Researcher: The binder covers a patch of strands, loops and a short helix on a 2OG-Fe(II) oxygenase superfamily protein from Pricia antarctica.

The target sequence is: MEIVPSGERGTNTFYDRENDYLDIHRDIDKCDLTLITCLYSALPPNSANGLLYLYLERQNEDLSSIYADRFWGYRTIALKPGQSILLQGGLVPNGINPMQANHRRIISALCYKRIS

The starting nanobody is: QVQLVESGGGLVQTGGSLRLSCAASGRTDIILEMGWFRQAPGKEREFVSSIMWIGGITFYANSVKGRFTISRDNAKNTVYLQMNSLKAEDTAVYYCAATSLGNPDSPNVRPEIYWGQGTQVTVSS

Computed backbone of the complex, before any changes:
């Protein structure tokens, strides 16, 4: 598999409001792969605040089916500053847990497209 | 590492109300989400409602939206399911469930699922 940058600017997302979160979704068509990097995190270790969750084994299910059995089949990812994950976000249902007040996190997302 | 104890089930007439409680104990500091599933005889267990431990964001199955309300008392580590306008099809064993972090030192965690013992809800006409 060969990939190239999509040509789109990356994004920095600031999670700094109480109840900032992303519900279960799939990423939109521009990104075959998304490189997600934690740039900053003011969270206690092992905190549930802002955890990325991925339904890796449920890529072929409708989102309604995921919601109906939402406790099953996901993993949580706790990225520390400087750590990255490469995600097929258009295929893998994913989301981000809510943030408590006075906690802050900055995430970079870069899009890549597959050539082959 | 997390224990869940349900209470509040019982027999009620169609149109009536019940309030279920689920008290969590043990490692409650690692809970991600708590909620309710139900299972009628001969059917698969199905999702009813859940609440995220952080932020208190709630989710509902379509079949219970508008009739059931989930809430949480943080001080008591307890979630509640207020069930109003009960119908015969709501008859089931209701199970409290929670997901929690497994190994907190791992950057990639498969959450564990904990289940309560179940409490019977019977709706009769």
């Amino acid at each position: 598999m060969e990939i190239v940058p999509s040509g789109e600017r990356g994004t920095n997302t600031f999670y700094d409001r109480e109840n900032d979160y992303l519900d279960i979704h799939r990423d939109i068509d521009k990104c075959d792969l998304t490189l997600i990097t934690c740039l900053y995190s003011a969270l206690p270790p092992n905190s549930a605040n802002g955890l990325l969750y991925l339904y890796l084994e449920r890529q072929n299910e409708d989102l309604s089916s995921i919601y109906a059995d939402r406790f099953w089949g996901y993993r949580t990812i706790a990225l520390k500053p400087g750590q990255s994950i490469l995600l097929q976000g258009g295929l893998v249902p994913n989301g981000i847990n809510p943030m408590q007040a006075n906690h802050r996190r900055i995430i970079s997302a870069l899009c890549y497209k597959r050539i082959s | 590492q997390v224990q869940l104890v349900e209470s509040g089930g019982g027999l009620v007439q169609t149109g009536g109300s019940l309030r279920l409680s689920c008290a969590a104990s043990g490692r409650t500091d690692i809970i991600l989400e708590m909620g309710w599933f139900r299972q009628a005889p001969g059917k698969e267990r199905e999702f009813v409602s859940s609440i995220m431990w952080i932020g208190g964001i709630t989710f509902y199955a379509n079949s219970v939206k508008g009739r059931f309300t989930i809430s949480r008392d943080n001080a008591k580590n307890t979630v509640y399911l207020q069930m109003n306008s009960l119908k015969a099809e709501d008859t089931a064993v209701y199970y409290c469930a929670a997901t929690s972090l497994g190994n907190p030192d791992s950057p990639n965690v498969r959450p564990e699922i904990y289940w309560g013992q179940g409490t019977q809800v019977t709706v009769s006409s």

Modeller: Every structure and binding effect here is predicted from modelled interfaces, not measured. Numbering runs sequentially along each chain, with no antibody scheme.

Researcher: The first mutant carries Pro107Glu and Val109Tyr in CDR3, where the old residues form backbone hydrogen bonds with target Ala78 and Thr76, respectively. Is it predicted to bind worse than the start?

Modeller: No, they're comparable, so the start remains the working design. Tyr109 keeps one bond to Thr76, while Glu107 has no lasting contact. Position 109 probably tolerates change because it binds through its backbone.

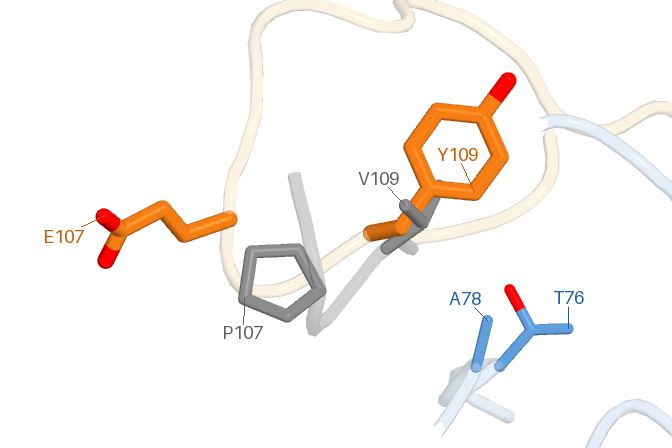
Val109Tyr and Pro107Glu near target Thr76 and Ala78, with old side chains gray, new ones orange and target residues blue. Only one of the repeated predictions is pictured each time, with dashes for its possible hydrogen bonds; a bond that most other predictions lack is treated as absent in the text.

Researcher: In CDR3, Pro111 rests on target Tyr74 and Ile113 on Phe71. Do Pro111Met and Ile113Arg improve binding?

Modeller: No, predicted binding is worse, with no reliable placement on the target. Losing proline's rigidity or putting a charge beside Phe71 could be responsible.

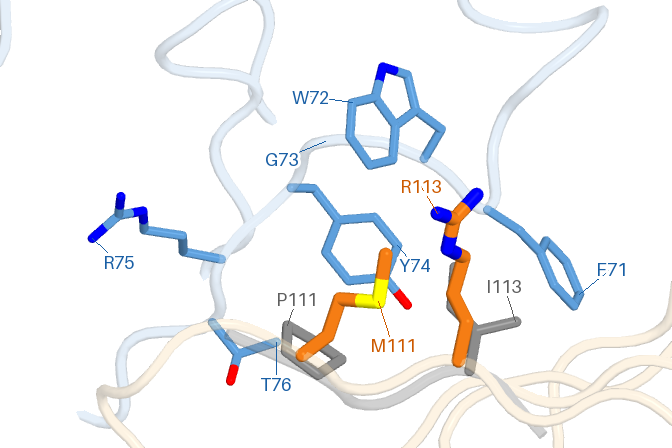
Pro111Met and Ile113Arg near target Phe71 and Tyr74.

Researcher: Take Phe59Tyr with Pro111Phe. Phe59 in CDR2 lies against target Tyr67 and Arg70, and Pro111 against Tyr74. Does binding drop?

Modeller: Yes, it drops sharply in the prediction, and the complex is uncertain. An added hydroxyl is the smaller change, so I suspect the loss of proline, though this pair cannot separate them.

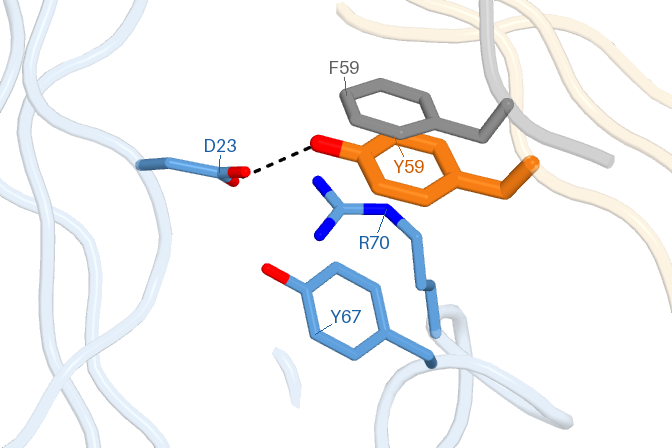
Phe59Tyr near target Asp23, Tyr67 and Arg70.

Researcher: In CDR3, Ala97 touches target Phe71, and Arg110 forms a salt bridge with target Glu57 while lying near Arg75. Do Ala97Trp and Arg110Tyr affect binding?

Modeller: They seem to: predicted binding weakens greatly, leaving no trustworthy arrangement. Tryptophan may crowd Phe71, and tyrosine cannot supply the salt bridge.

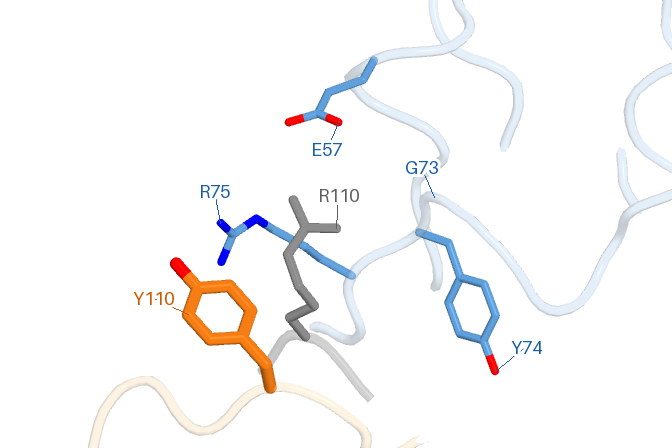
Arg110Tyr, overlaid on the earlier design's pose, near target Glu57 and Arg75.

Researcher: Ser50 in CDR2 and Thr99 in CDR3 both touch target Phe71, and Thr99 hydrogen-bonds to Tyr74. Do Ser50Asp and Thr99Glu push affinity up or down?

Modeller: Far down, by prediction, with no dependable docking. Burying two carboxylates against an aromatic ring probably costs them their water without offering much in return.

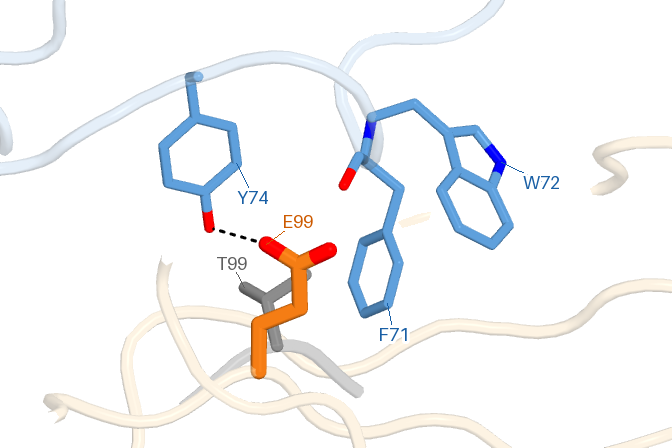
Thr99Glu near target Phe71, Trp72 and Tyr74.

Researcher: Ile54 in CDR2 contacts target Ala48, Asn49 and Pro98 through Gln100, while Pro111 meets Tyr74. With Ile54Asp and Pro111Ala, is the complex more or less stable?

Modeller: Less stable in the model, and its geometry is unresolved. Aspartate brings charge to a packing site, and alanine loosens the loop; either might hurt.

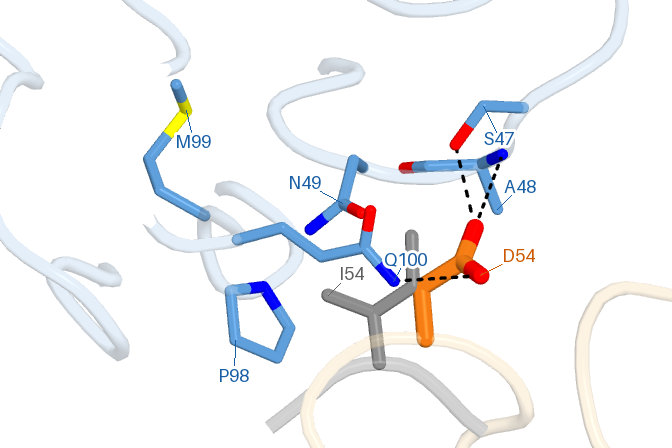
Ile54Asp near target Ala48, Asn49, Pro98 and Gln100.

Researcher: Ala97 adjoins target Phe71, and Asp105 in CDR3 only grazes Asn46. Is the mutant with Ala97Leu and Asp105Val worse than the working design?

Modeller: Yes, it is predicted to be worse, and it finds no convincing fit. Both larger residues tried at 97 accompany losses, suggesting little room beside Phe71, although neither comes alone.

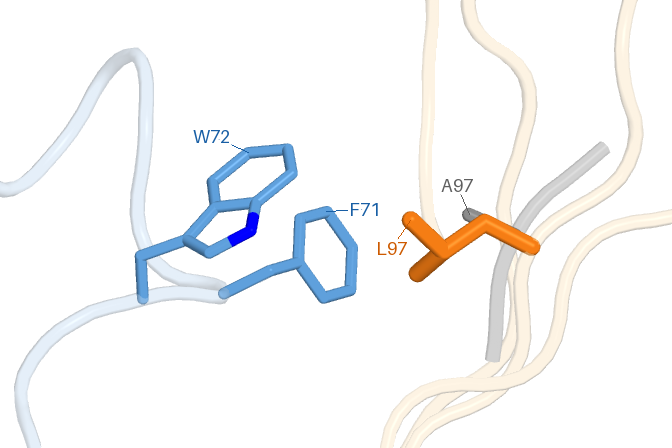
Ala97Leu near target Phe71 and Trp72.

Researcher: Met34 in CDR1 brushes target Phe71, and Pro107 has its backbone bond to Ala78. Do Met34Val and Pro107Tyr make binding better?

Modeller: Yes, predicted binding goes up, and this becomes the working design. Tyr107 keeps that bond and adds packing against target Ile77 and Leu79, while Val34 remains marginal. Binder Leu101 gains target Leu51, and Val109 loses one bond to Thr76. A ring covering hydrophobic side chains is a plausible explanation, though Val34 may contribute.

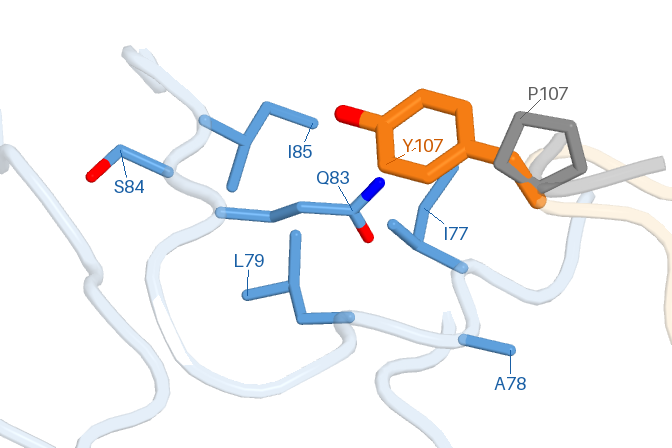
Pro107Tyr near target Ile77, Ala78 and Leu79.

Researcher: Pro104 in CDR3 now has no persistent contact, and Pro111 still lies on target Tyr74. Does binding drop with Pro104Tyr and Pro111Tyr?

Modeller: Yes, the predicted drop is large, and the binder has no clear position. Every mutant lacking Pro111 fares worse, whether the substitute is small or large. Each carries another replacement, but the pattern suggests this proline shapes CDR3.

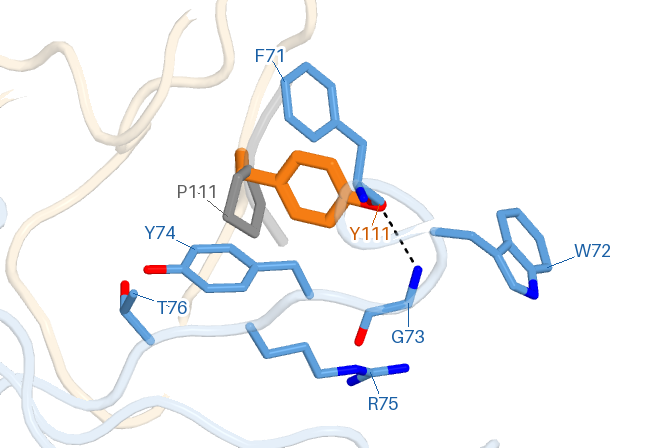
Pro111Tyr near target Phe71, Tyr74 and Thr76.

Researcher: Asp29 in CDR1 makes no stable target contact, and Val109 pairs with the backbone of target Thr76. Do Asp29Pro and Val109Gln affect binding?

Modeller: They seem to: predicted binding improves, and both carry forward. Neither adds a contact itself. Elsewhere, binder Pro104 reaches target Ser47, and Asp105 and Tyr107 hydrogen-bond to the backbones of target Asn46 and Ser84, while Leu32, Leu101 and Arg110 each lose some packing. The loops may settle differently, but the contacts don't show which replacement helps.

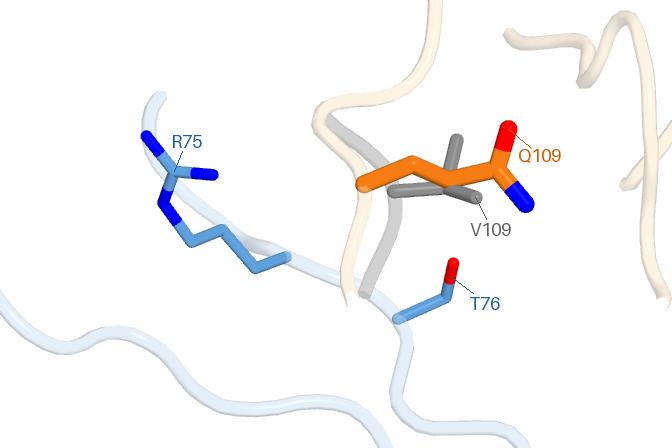
Val109Gln near target Arg75 and Thr76.

Researcher: Ile30 in CDR1 skims target Asn46 and Ala48, and Phe59 lies against Tyr67 and Arg70. Do Ile30Asn and Phe59Tyr move affinity up or down?

Modeller: Up, as computed, giving a new working design. Tyr59 keeps the ring contacts and also touches and hydrogen-bonds to target Asp23, which suits its hydroxyl and may explain the gain. Asn30 stays peripheral, and binder Leu32 and Leu101 take over from Ile54 at target Ala48. Tyr59 being tolerated here points further toward Pro111Phe as the cause of the earlier loss.

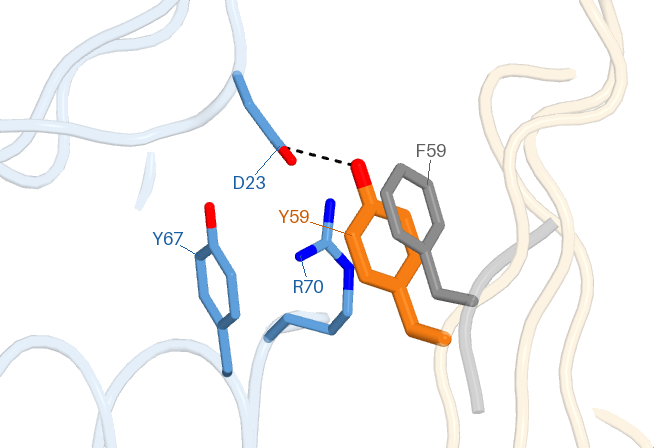
Phe59Tyr near target Asp23, Tyr67 and Arg70.

Researcher: Glu33 in CDR1 forms a salt bridge with target Arg70 and touches Phe71; Gly55 in CDR2 just reaches Asn19 and Pro98. Would Glu33Tyr and Gly55Phe make the complex more or less stable?

Modeller: Much less stable, the model predicts, with no credible binding mode. Tyrosine gives up the charge pair, and phenylalanine may strain a turn suited to glycine.

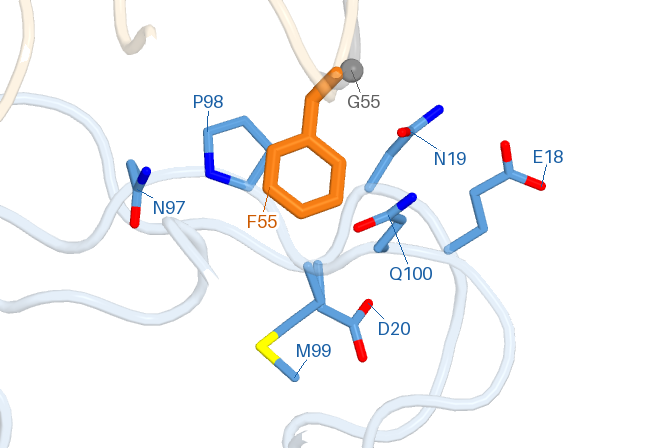
Gly55Phe, overlaid on the earlier design's pose, near target Asn19 and Pro98.

Researcher: Thr99 touches target Phe71 and Tyr74, hydrogen-bonding to the latter, and Gln109 pairs with Thr76. Is the mutant with Thr99Asn and Gln109Asn worse?

Modeller: Yes, worse in the prediction. Asn109 keeps the backbone bond, but Asn99 retains only Phe71, and binder Met52 loses target Tyr53 and Asn97. Threonine's compact pairing of methyl and hydroxyl probably suits the two rings better than asparagine or the earlier glutamate.

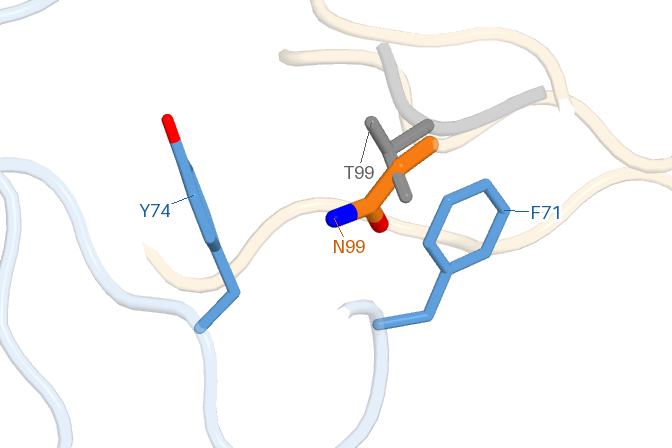
Thr99Asn near target Phe71 and Tyr74.

Researcher: In CDR2, Ile54 contacts target Asn49, Pro98 and Gln100, and Ile57 meets Tyr21. Do Ile54Asn and Ile57Phe improve binding?

Modeller: No, predicted binding stays about the same, so neither is kept. Asn54 trades its packing for a hydrogen bond to the backbone of target Ser47, and Phe57 spreads across Asn19, Tyr21 and Pro98. Binder Phe47 gains a backbone bond to target Ala68, but Leu32 loses packing and Glu33 its salt bridge. Gains and losses may cancel.

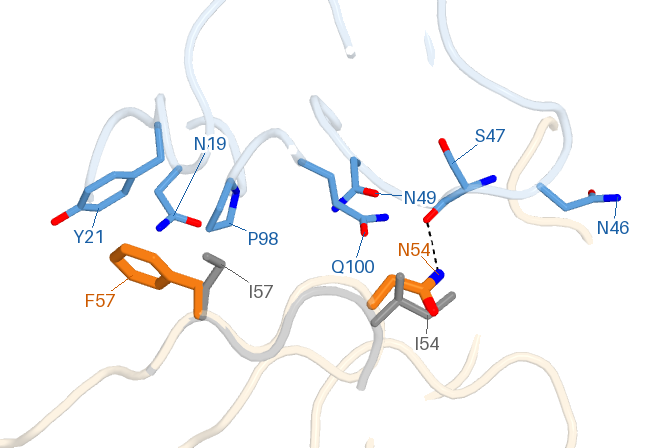
Ile54Asn and Ile57Phe, with the old binder overlaid on the new pose, near target Asn19, Tyr21, Ser47 and Pro98.

Researcher: Ser50 sits against target Phe71, and Leu101 in CDR3 against Ala48 and Thr76. Does binding drop with Ser50Ile and Leu101Trp?

Modeller: Yes, it falls steeply in the model, although both residues touch more of the target. Ile50 adds Arg70, and Trp101 spans Asn46 through Ala48 and Leu51. Binder Gly55 and Gln109 gain backbone bonds, but Asp105 and Tyr107 lose their bonds to target Asn46 and Ser84. The extra bulk may displace CDR3.

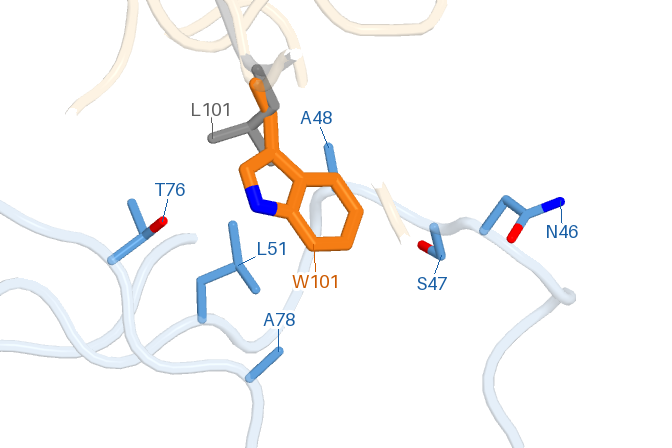
Leu101Trp near target Asn46, Ala48, Leu51 and Thr76.

Researcher: Gly35 in CDR1 scarcely touches target Phe71, while Asn108 in CDR3 hydrogen-bonds to Arg75 and leans on it and Ile77. Do Gly35Pro and Asn108Ser affect binding?

Modeller: They seem to: predicted binding weakens. Pro35 now presses on Phe71, and Ser108 still bonds to Arg75 but loses the packing. Binder Met52 and Tyr59 also shed contacts. Serine may be too short, or proline may distort the strand beside Phe71.

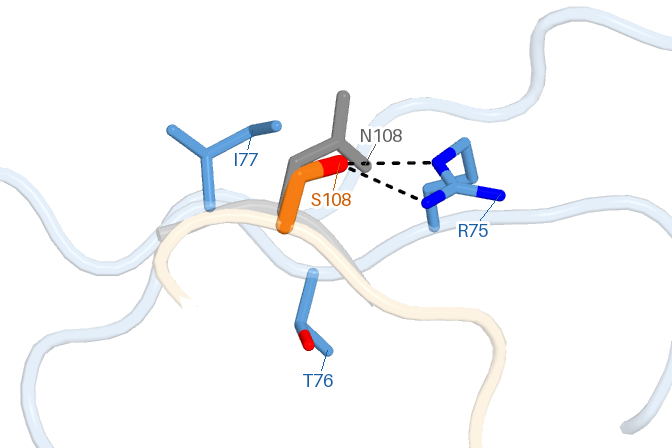
Asn108Ser near target Arg75 and Ile77.

Researcher: Asp105 touches target Pro45 and bonds to the Asn46 backbone. Tyr107 covers target Ile77, Leu79 and Gln83 and bonds to Ala78 and Ser84. Do Asp105Glu and Tyr107Phe send affinity up or down?

Modeller: Neither direction, the prediction suggests, so the working design stands. Glu105 keeps the Asn46 bond but leaves Pro45, and Phe107 loses only the Ser84 bond. That suggests the ring matters more than its hydroxyl.

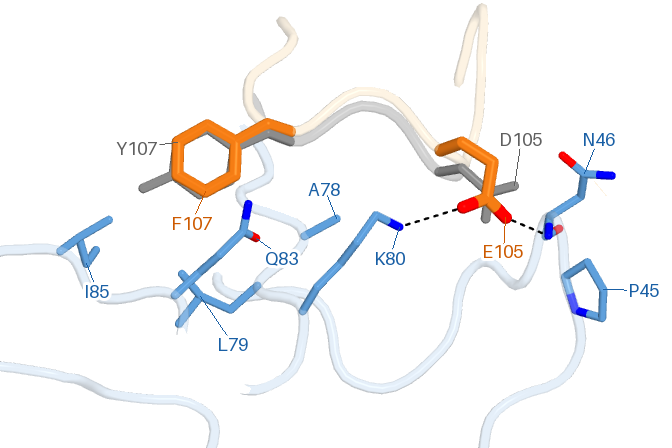
Tyr107Phe and Asp105Glu near target Pro45, Asn46, Leu79 and Gln83.

Researcher: Which design comes out best overall?

Modeller: The one carrying Asp29Pro, Ile30Asn, Met34Val, Phe59Tyr, Pro107Tyr and Val109Gln. It is predicted to bind far better than the start, with a confidently modelled interface.

Its sequence is: QVQLVESGGGLVQTGGSLRLSCAASGRTPNILEVGWFRQAPGKEREFVSSIMWIGGITYYANSVKGRFTISRDNAKNTVYLQMNSLKAEDTAVYYCAATSLGNPDSYNQRPEIYWGQGTQVTVSS

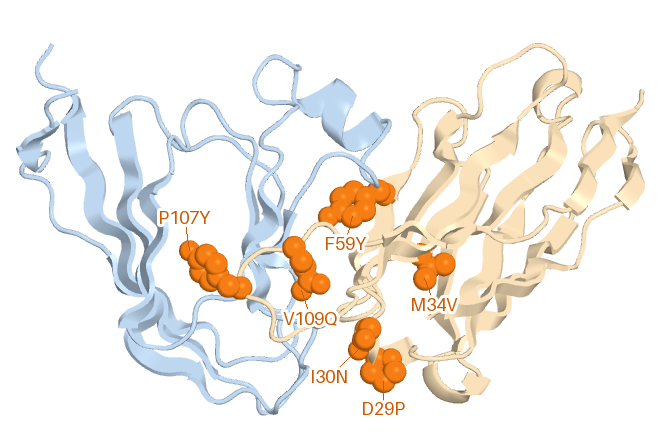
The whole final complex, with the target pale blue, the binder pale orange and side chains that differ from the start as orange spheres.

Researcher: What does this target want from a binder?

Modeller: The predictions favor a snug pocket for target Phe71, lined by binder Phe37, Ile113 and the small Ser50, Ala97 and Thr99. They favor CDR3 backbone pairing with target Thr76 and Ala78, with proline at binder 111, asparagine at 108 and an aromatic ring at 107 over target Ile77 and Leu79. Binder Glu33 and Arg110 complement the charges of target Arg70 and Glu57, and Tyr59 offers a hydroxyl to target Asp23. Binder positions 54, 57 and 109 allow some variety.

They disfavor added bulk or charge around Phe71, tryptophan at binder 101, replacing Pro111 and swapping either salt-bridging residue for tyrosine. Because the replacements come in pairs, each single-position preference remains an inference.